The surface this binder covers consists of a helix, the strands beside it and several surrounding loops, with a mix of aromatic, polar and charged side chains. It belongs to a nuclear transport factor 2 family protein from Rhizobium. Every structure here is computed, and every verdict on binding comes from a predicted score for the interface, not from a measurement.

The target: MVAQALSIEDRLAINDLFIRYATSMDNGDVEGVVGCYTEDAVLLGSATGDHRGHQAIRAFATRYANFHASGAQLRHFITNIIVTPEEGGAKVTAYLLTGYTQDGQHERLRPGHYICHVVKTEGEWLFKSRFVAQDSPMGLNVK

The starting design, an 80-residue minibinder: KKRTFAQLADGIAVAIEQGSDNFDYLRDLLDELEAKVENFAKTGKAEDEDDADVGLSLEEREAIFDEVKAFFEQAEAASQ

In silico complex, binder last:
Amino acid sequence: MVAQALSIEDRLAINDLFIRYATSMDNGDVEGVVGCYTEDAVLLGSATGDHRGHQAIRAFATRYANFHASGAQLRHFITNIIVTPEEGGAKVTAYLLTGYTQDGQHERLRPGHYICHVVKTEGEWLFKSRFVAQDSPMGLNVK
Amino acid sequence: KKRTFAQLADGIAVAIEQGSDNFDYLRDLLDELEAKVENFAKTGKAEDEDDADVGLSLEEREAIFDEVKAFFEQAEAASQ
Repeated sequence: MVAQALSIEDRLAINDLFIRYATSMDNGDVEGVVGCYTEDAVLLGSATGDHRGHQAIRAFATRYANFHASGAQLRHFITNIIVTPEEGGAKVTAYLLTGYTQDGQHERLRPGHYICHVVKTEGEWLFKSRFVAQDSPMGLNVK
Repeated sequence: KKRTFAQLADGIAVAIEQGSDNFDYLRDLLDELEAKVENFAKTGKAEDEDDADVGLSLEEREAIFDEVKAFFEQAEAASQ
């Protein structure tokens, strides 16, 4: 079977998934992050390895919530989103720029990208997989 | 600012993962993490009672501290 074309509403909902993910991560909203993923989803390319399923993804999100509670603020800027229909869902590629602030100083910018597979489950678009790669191990100083 | 052991440990580790090169600041945080281990060894109790650290033994806290310290040292060395 060939991939079905995506409606405009589906494309907007897929974009909103990335916004919900980024906002949940940057606000320390652990369950908001977990809710972006199917129950059997995988997060790949993290420095701490692969994270499979909601339990592992919750642990990943908790580390970032703890990071924010420690006095830092991370921001995800996700742009250049390309949605390509595929069997059972869509492949999504995007540019990622992250930066963070600690105590009102030090902004570190880290460019990278996502390669994601998303599926529509019970009317909702969710990550089935999300691969993340940073272009550099060190952030860029913009001060 | 009050931080639990877990918040501080994850805070240091994630900062390094995100490419921080503010090693003086990170070392101050690492010293604070070590102080939390030392206080727990003396008292058997975490400083923050609303703490997500419930159930971490002294041995587990020492292991986490050693891991975070090693991660910091690798990052500092790589930044030469």

The binder lays its first helix against the target's Arg63, Tyr64, Asn66 and Phe67, while the following loop and second helix reach the target's Arg108, Gln102 and Asp103. Each variant is built on the reference, the best design so far, and compared with it. Below, residues numbered 40 or lower are the binder's, and higher numbers are the target's.

What happens if we change Asp21 to Lys and Asn22 to Lys? In the loop, Asp21 forms a salt bridge with the target's Arg108 and rests on Met138, while Asn22 grazes His106. The variant is less likely to bind, by the model, and has no reliable pose. Putting a positive charge beside Arg108 probably turns attraction into repulsion.

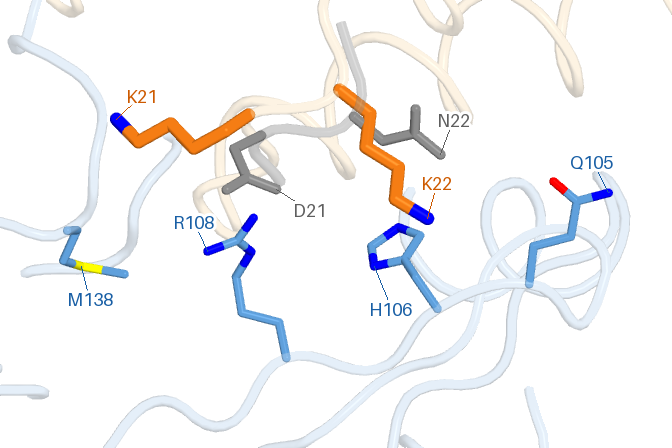
Asp21 to Lys and Asn22 to Lys, with old side chains in gray, new ones in orange, and the target's His106, Arg108 and Met138 in blue. The close-ups each come from a single predicted structure, whose polar contacts are dashed; the text follows the consensus of the predictions, so the two can differ.

How about Gly19 to Lys with Tyr25 to Arg? Loop residue Gly19 lies lightly against the target's Arg108, Arg110 and Pro137 to Gly139. Tyr25, on the second helix, hydrogen-bonds to Gln102 and Asp103. The pair is predicted to weaken binding greatly, and the placement becomes uncertain. Lysine may find too little room and too much positive charge, though losing the tyrosine could also be responsible.

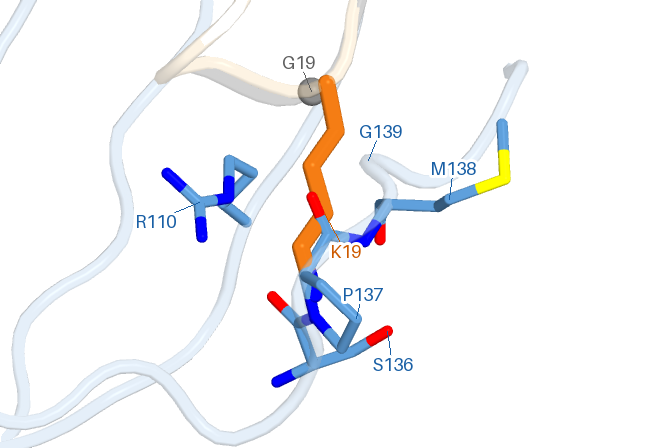
Gly19 to Lys, laid onto the reference pose, near the target's Arg110, Pro137, Met138 and Gly139.

Suppose we take Gly19 to Ser, along with Arg3 to Glu? Arg3, just ahead of the first helix, lies on the target's Ser70 and hydrogen-bonds to its backbone. This variant is far inferior by the score, with no dependable pose. Glutamate cannot donate that bond, and the loop may need glycine's small size or backbone freedom.

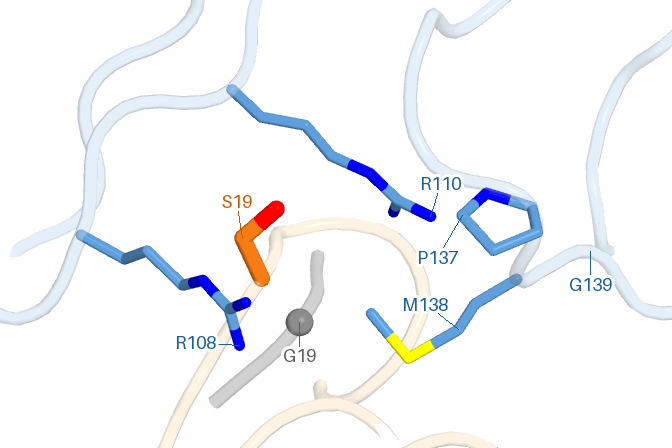
Gly19 to Ser beside the target's Arg108, Arg110 and Met138.

What do Asp10 to Glu and Glu17 to Met do? Both original residues sit on the first helix and form salt bridges with the target's Arg63. Asp10 also hydrogen-bonds to Asn66, while Glu17 touches Ala47 and bonds through its backbone to Arg110. The changes are predicted to be very harmful, and no clear pose emerges. Methionine removes one charge and glutamate lengthens the other's reach, so both links to Arg63 may suffer.

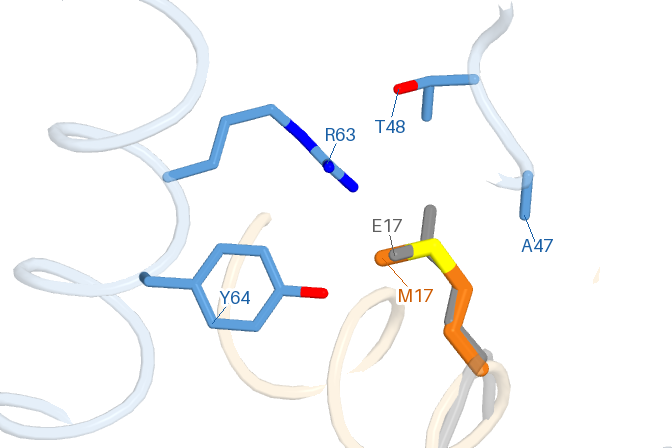
Glu17 to Met, laid onto the reference pose, near the target's Ala47, Arg63 and Tyr64.

And Arg3 to His with Glu17 to Lys? These replace the partners of the target's Ser70 and Arg63, respectively. By the model, the variant is much less likely to bind, and its position is unresolved. Lysine would plausibly repel Arg63, and histidine may be too short to reach the Ser70 backbone.

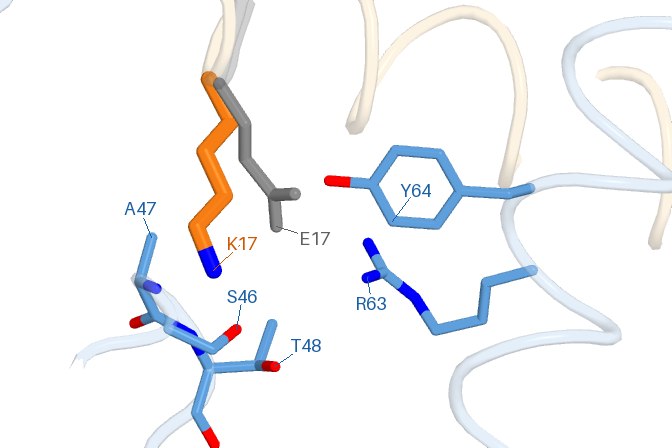
Glu17 to Lys, laid onto the reference pose, near the target's Ala47, Thr48 and Arg63.

What follows from Ala6 to Val and Asp10 to Arg? On the first helix, Ala6 only brushes the target's Asn66, whereas Asp10 engages both Asn66 and Arg63. Binding is predicted to weaken sharply, with no trustworthy pose. An arginine facing Arg63 is the likelier cause, although valine is also less suited to helices than alanine.

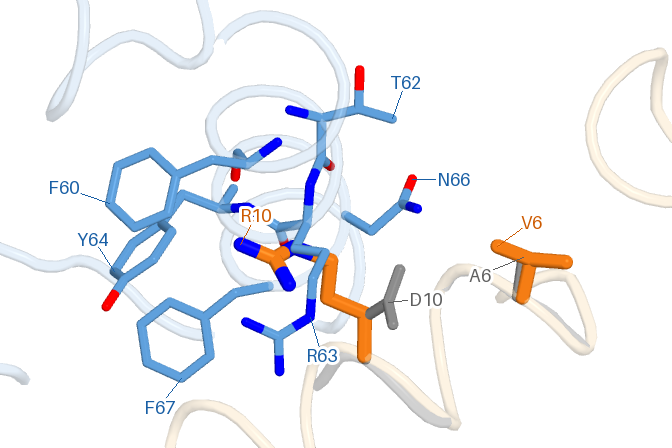
Asp10 to Arg and Ala6 to Val, laid onto the reference pose, by the target's Arg63, Asn66 and Phe67.

How does the first helix respond to Gln7 to Arg and Ala13 to Pro? Gln7 rests against the target's Asn66 and Ala69, and Ala13 just reaches Arg63. By the score, the result is far inferior, and the model cannot settle on a placement. Proline lacks the backbone hydrogen a helix relies on and may distort this one, which leaves the effect of Arg7 unknown.

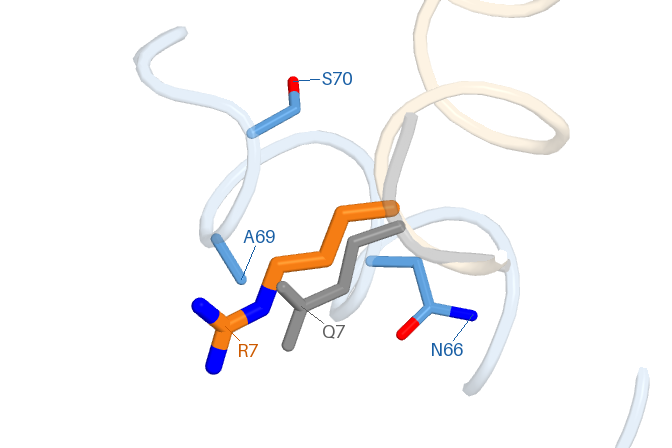
Gln7 to Arg, laid onto the reference pose, beside the target's Asn66, Ala69 and Ser70.

What about Ala13 to Asp and Ala15 to Ser? Both alanines make only glancing contact from the first helix, Ala13 with the target's Arg63 and Ala15 with Phe67 and Tyr100. The pair is predicted to strengthen binding greatly, and this variant becomes the reference. Asp13 forms a salt bridge with Arg63, and Ser15 hydrogen-bonds to Gln102.

The pose also shifts. The binder's Ser20 gains hydrogen bonds to Tyr100 and Gln102, and Asp21 moves near the like-charged Glu107, while Glu17 leaves Ala47 and Gln18 leaves Leu74. Giving two nearby polar groups a partner probably explains the gain, but the credit cannot be divided between the changes.

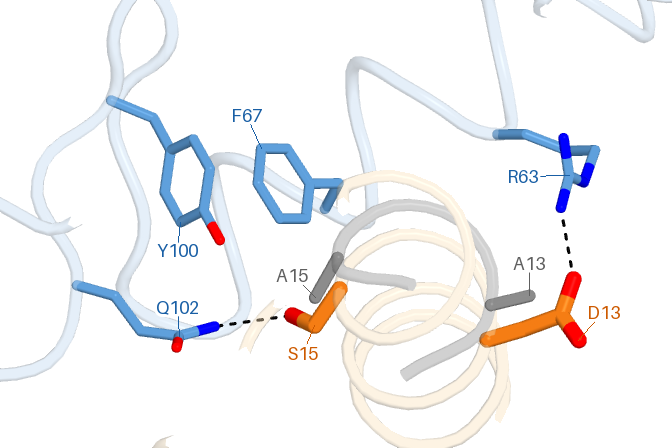
Ala15 to Ser and Ala13 to Asp among the target's Arg63, Phe67, Tyr100 and Gln102.

From this reference, what do Val14 to Trp and Asn22 to Ile bring? Val14, on the first helix, nestles against the target's Arg63, Tyr64 and Phe67, and Asn22 skims Gln102, Asp103 and Glu107. They are predicted to be strongly harmful, leaving no reliable pose. Tryptophan is probably too large for the space valine fills, and isoleucine offers nothing to its polar neighbors.

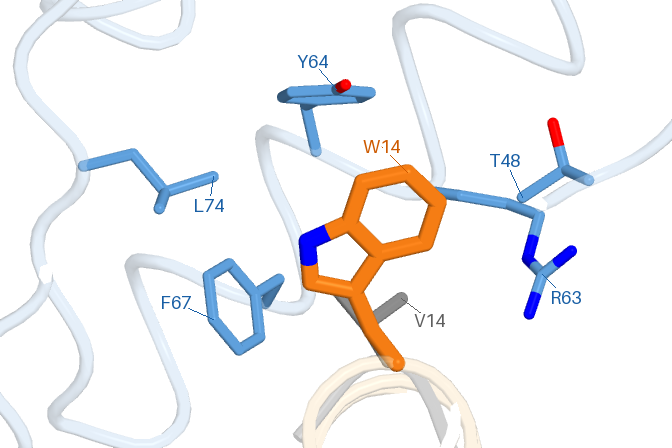
Val14 to Trp against the target's Arg63, Tyr64, Phe67 and Leu74.

Where do Gly11 to Gln and Tyr25 to Arg lead? Gly11, in the first helix, lightly meets the target's Phe67 and Ser70. Tyr25 now bonds to the Ser70 backbone and lies against Gln102 and Asp103. The variant is far less likely to bind, by the model, which cannot place it with confidence. Glutamine may push the helix away from Phe67. Arg25 has now appeared in two poor variants despite the nearby Asp103, so the ring may matter more than a complementary charge.

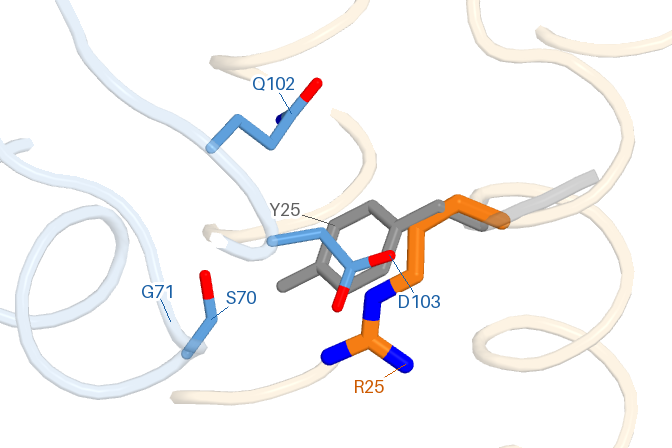
Tyr25 to Arg, laid onto the reference pose, near the target's Ser70, Gln102 and Asp103.

What if we make Asp10 to Leu and Glu17 to Leu? In the reference, Asp10 contacts the target's Arg63 and hydrogen-bonds to Asn66, and Glu17 pairs with Arg63. Predicted binding weakens a great deal, and the pose is uncertain. Leucine suits a helix but can form neither a salt bridge nor a side-chain hydrogen bond, which this polar patch appears to need.

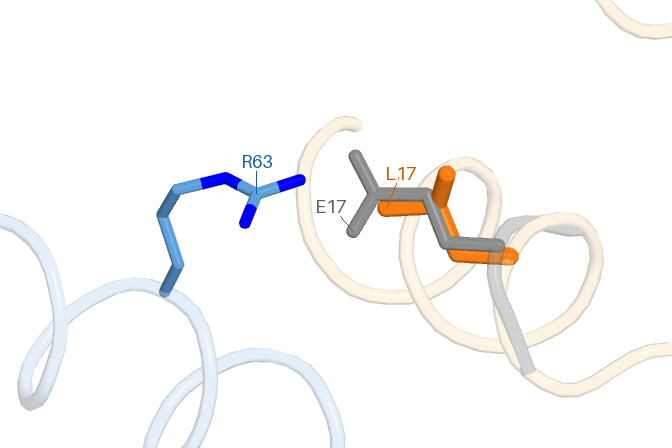
Glu17 to Leu, laid onto the reference pose, beside the target's Arg63.

How do Asp13 to Ala and Asp21 to Leu fare? Asp13 pairs with the target's Arg63, and Asp21 pairs with Arg108 while sitting close to the negative Glu107. The variant is markedly inferior by the score. Ala13 hardly reaches Arg63, and Leu21 simply leans on Arg108. Losing two salt bridges seems to outweigh any relief from repulsion.

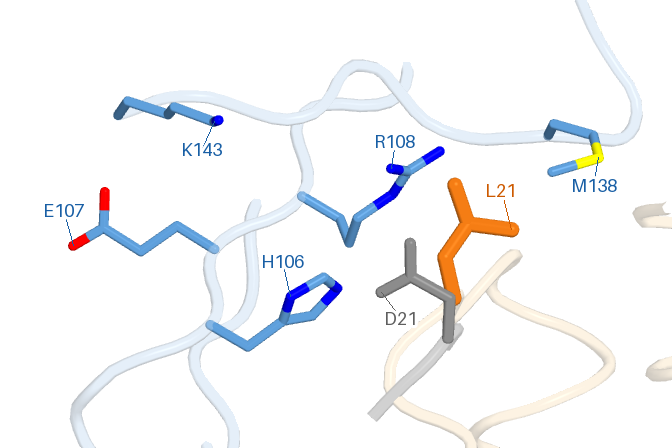
Asp21 to Leu near the target's Glu107, Arg108 and Met138.

What comes of Arg3 to Phe and Gln18 to Met? Arg3 still bonds to the target's Ser70 backbone. Gln18, at the end of the first helix, hydrogen-bonds to Tyr64 and Arg110 and touches Tyr100. The combination is predicted to be very harmful, and it yields no convincing pose. Both positions give up polar side chains, and either loss could be the cause.

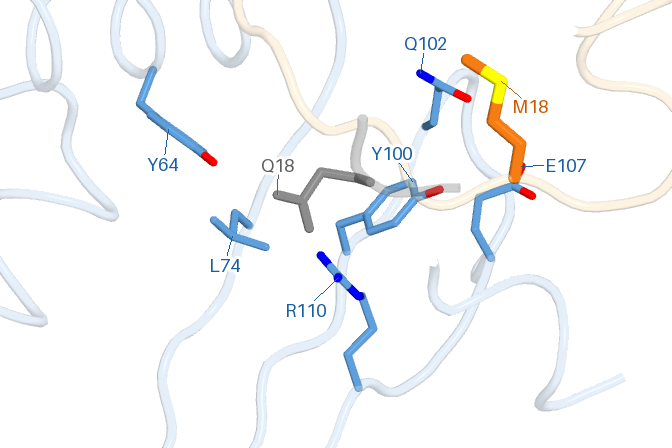
Gln18 to Met, laid onto the reference pose, among the target's Tyr64, Leu74, Tyr100 and Arg110.

Now take Asp13 to Ala with Ser20 to Asn: what should we expect? Asp13 pairs with the target's Arg63, and loop residue Ser20 bonds to Gln102 and, through its backbone, to Tyr100. By the model, binding becomes much less likely. Asn20 keeps both bonds and adds contact with His106, while Tyr25 trades its bond to Ser70 for one to Asp103. Ala13 again loses the salt bridge, making it the more obvious suspect.

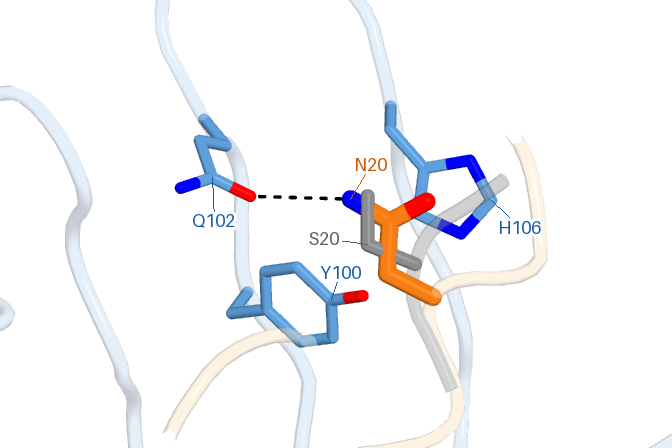
Ser20 to Asn with the target's Tyr100, Gln102 and His106.

What is the effect of Asp10 to Ser and Asp13 to Asn? Both aspartates face the target's Arg63, and Asp10 also bonds to Asn66. The changes are predicted to weaken binding severely, and no firm placement remains. Both new residues can hydrogen-bond, which suggests that polarity without charge is not enough here.

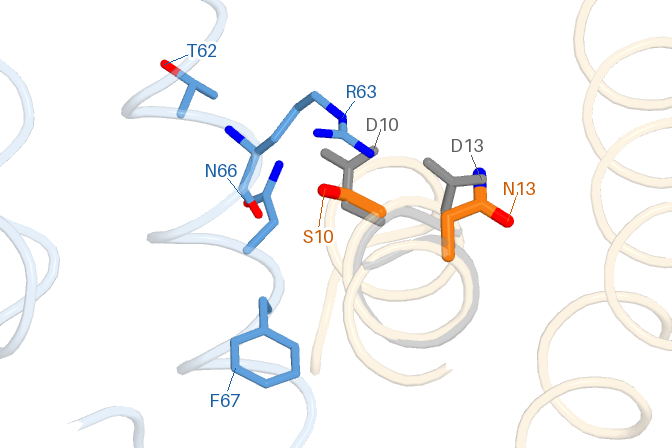
Asp10 to Ser and Asp13 to Asn, laid onto the reference pose, near the target's Arg63 and Asn66.

How about Arg3 to Leu and Asp13 to Gln? At stake are the bond to the target's Ser70 backbone and a salt bridge with Arg63. The score rates this variant far inferior. Leu3 touches Ser70 without bonding to it, and Gln13 makes a neutral hydrogen bond to Arg63. Glu17, Gln18 and Ser20 gain packing against Ala47, Leu74 and Tyr100, respectively, but this apparently does not compensate.

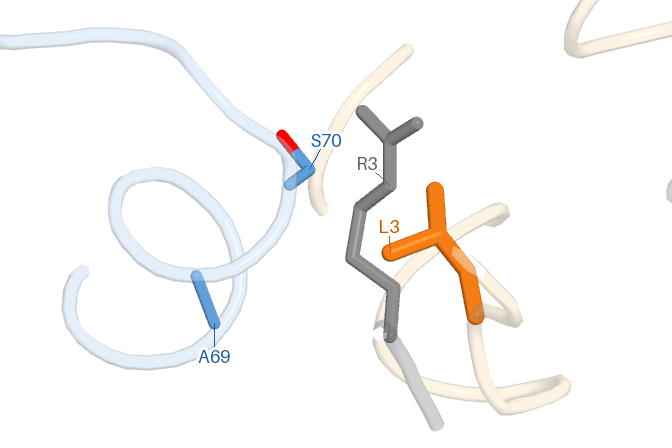
Arg3 to Leu beside the target's Ala69 and Ser70.

What happens with Gln18 to Leu and Phe40 to Lys? Gln18 bonds to the target's Tyr64 and Arg110 and touches Tyr100, while Phe40, on the second helix, has no lasting contact with the target. The pair is predicted to be helpful, and the variant becomes the reference. Leu18 packs against Phe67 and Tyr100 and bonds to Arg110 through its backbone, while Lys40 still makes no steady contact.

Leucine's fit against two aromatic rings is the likely benefit, though an indirect effect of Lys40 is possible. The earlier Met18 variant may have suffered from methionine's different shape or from the accompanying loss of Arg3. Asp13 also loses its salt bridge here, so that contact cannot be the whole explanation for the earlier results at position 13.

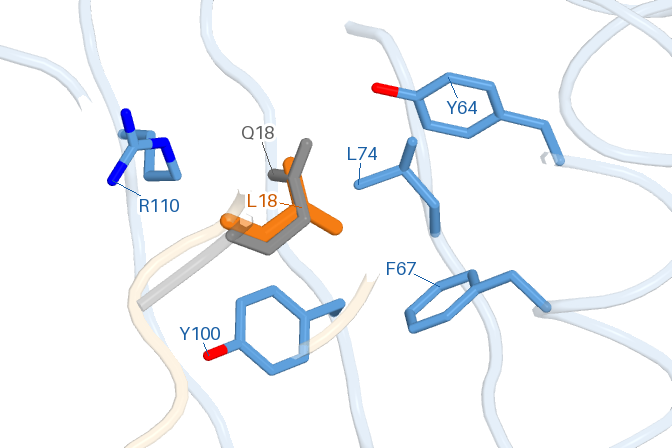
Gln18 to Leu among the target's Tyr64, Phe67, Tyr100 and Arg110.

And what of Ile16 to Tyr with Leu29 to Phe? Ile16, on the first helix, grazes the target's Gly139, and Leu29, on the second, grazes Ser70. The variant is much less likely to bind, by the model, and lacks a dependable pose. Such slight contacts do not explain the result, although larger rings might disturb the binder's own packing.

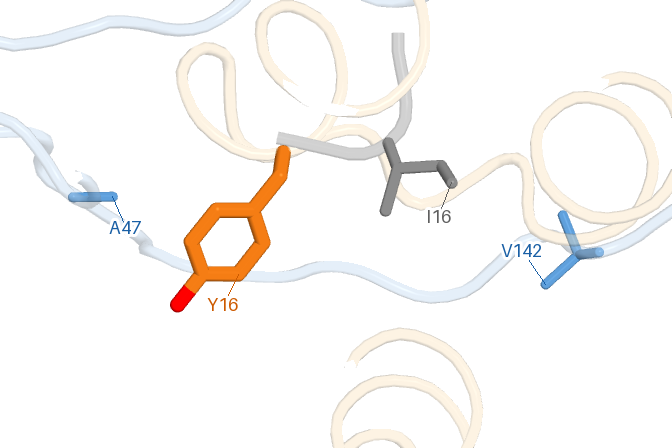
Ile16 to Tyr near the target's Ala47 and Val142.

The best design overall therefore carries Ala13 to Asp, Ala15 to Ser, Gln18 to Leu and Phe40 to Lys. It is far superior to the start by the score, and its interface is predicted with confidence.

Its sequence: KKRTFAQLADGIDVSIELGSDNFDYLRDLLDELEAKVENKAKTGKAEDEDDADVGLSLEEREAIFDEVKAFFEQAEAASQ

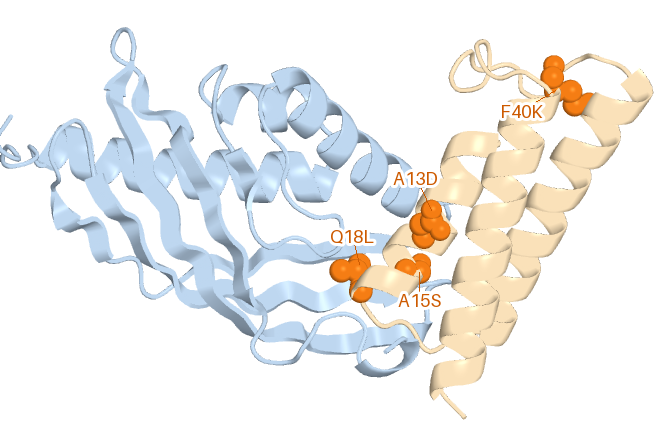
The final complex, with the target in pale blue, the binder in pale orange and side chains that differ from the start as orange spheres.

What, then, does this target want from a binder? The predictions favor acidic side chains facing its Arg63. The binder's Asp10 and Glu17 form the final salt bridges, with Asp10 also bonding to Asn66, and Asp13 is favored nearby even though its own bridge does not persist. Along the target's Tyr64, Phe67 and Tyr100, they favor moderately sized hydrophobic residues, Val14 and Leu18. The small polar Ser15 and Ser20 supply hydrogen bonds to Gln102, and Gly19 bonds to Arg108 through its backbone. Arg3 and Tyr25 both hold the Ser70 backbone, with Tyr25 also covering Gln102 and Asp103, while Gln7 rests on Asn66 and Ala69.

The predictions argue against neutral or positive replacements for the acids near the target's Arg63 and Arg108, against proline within the first helix, and against added bulk at binder positions 11, 14 and 19. Because every change was tested alongside another, these preferences are better supported as a pattern than at any single position.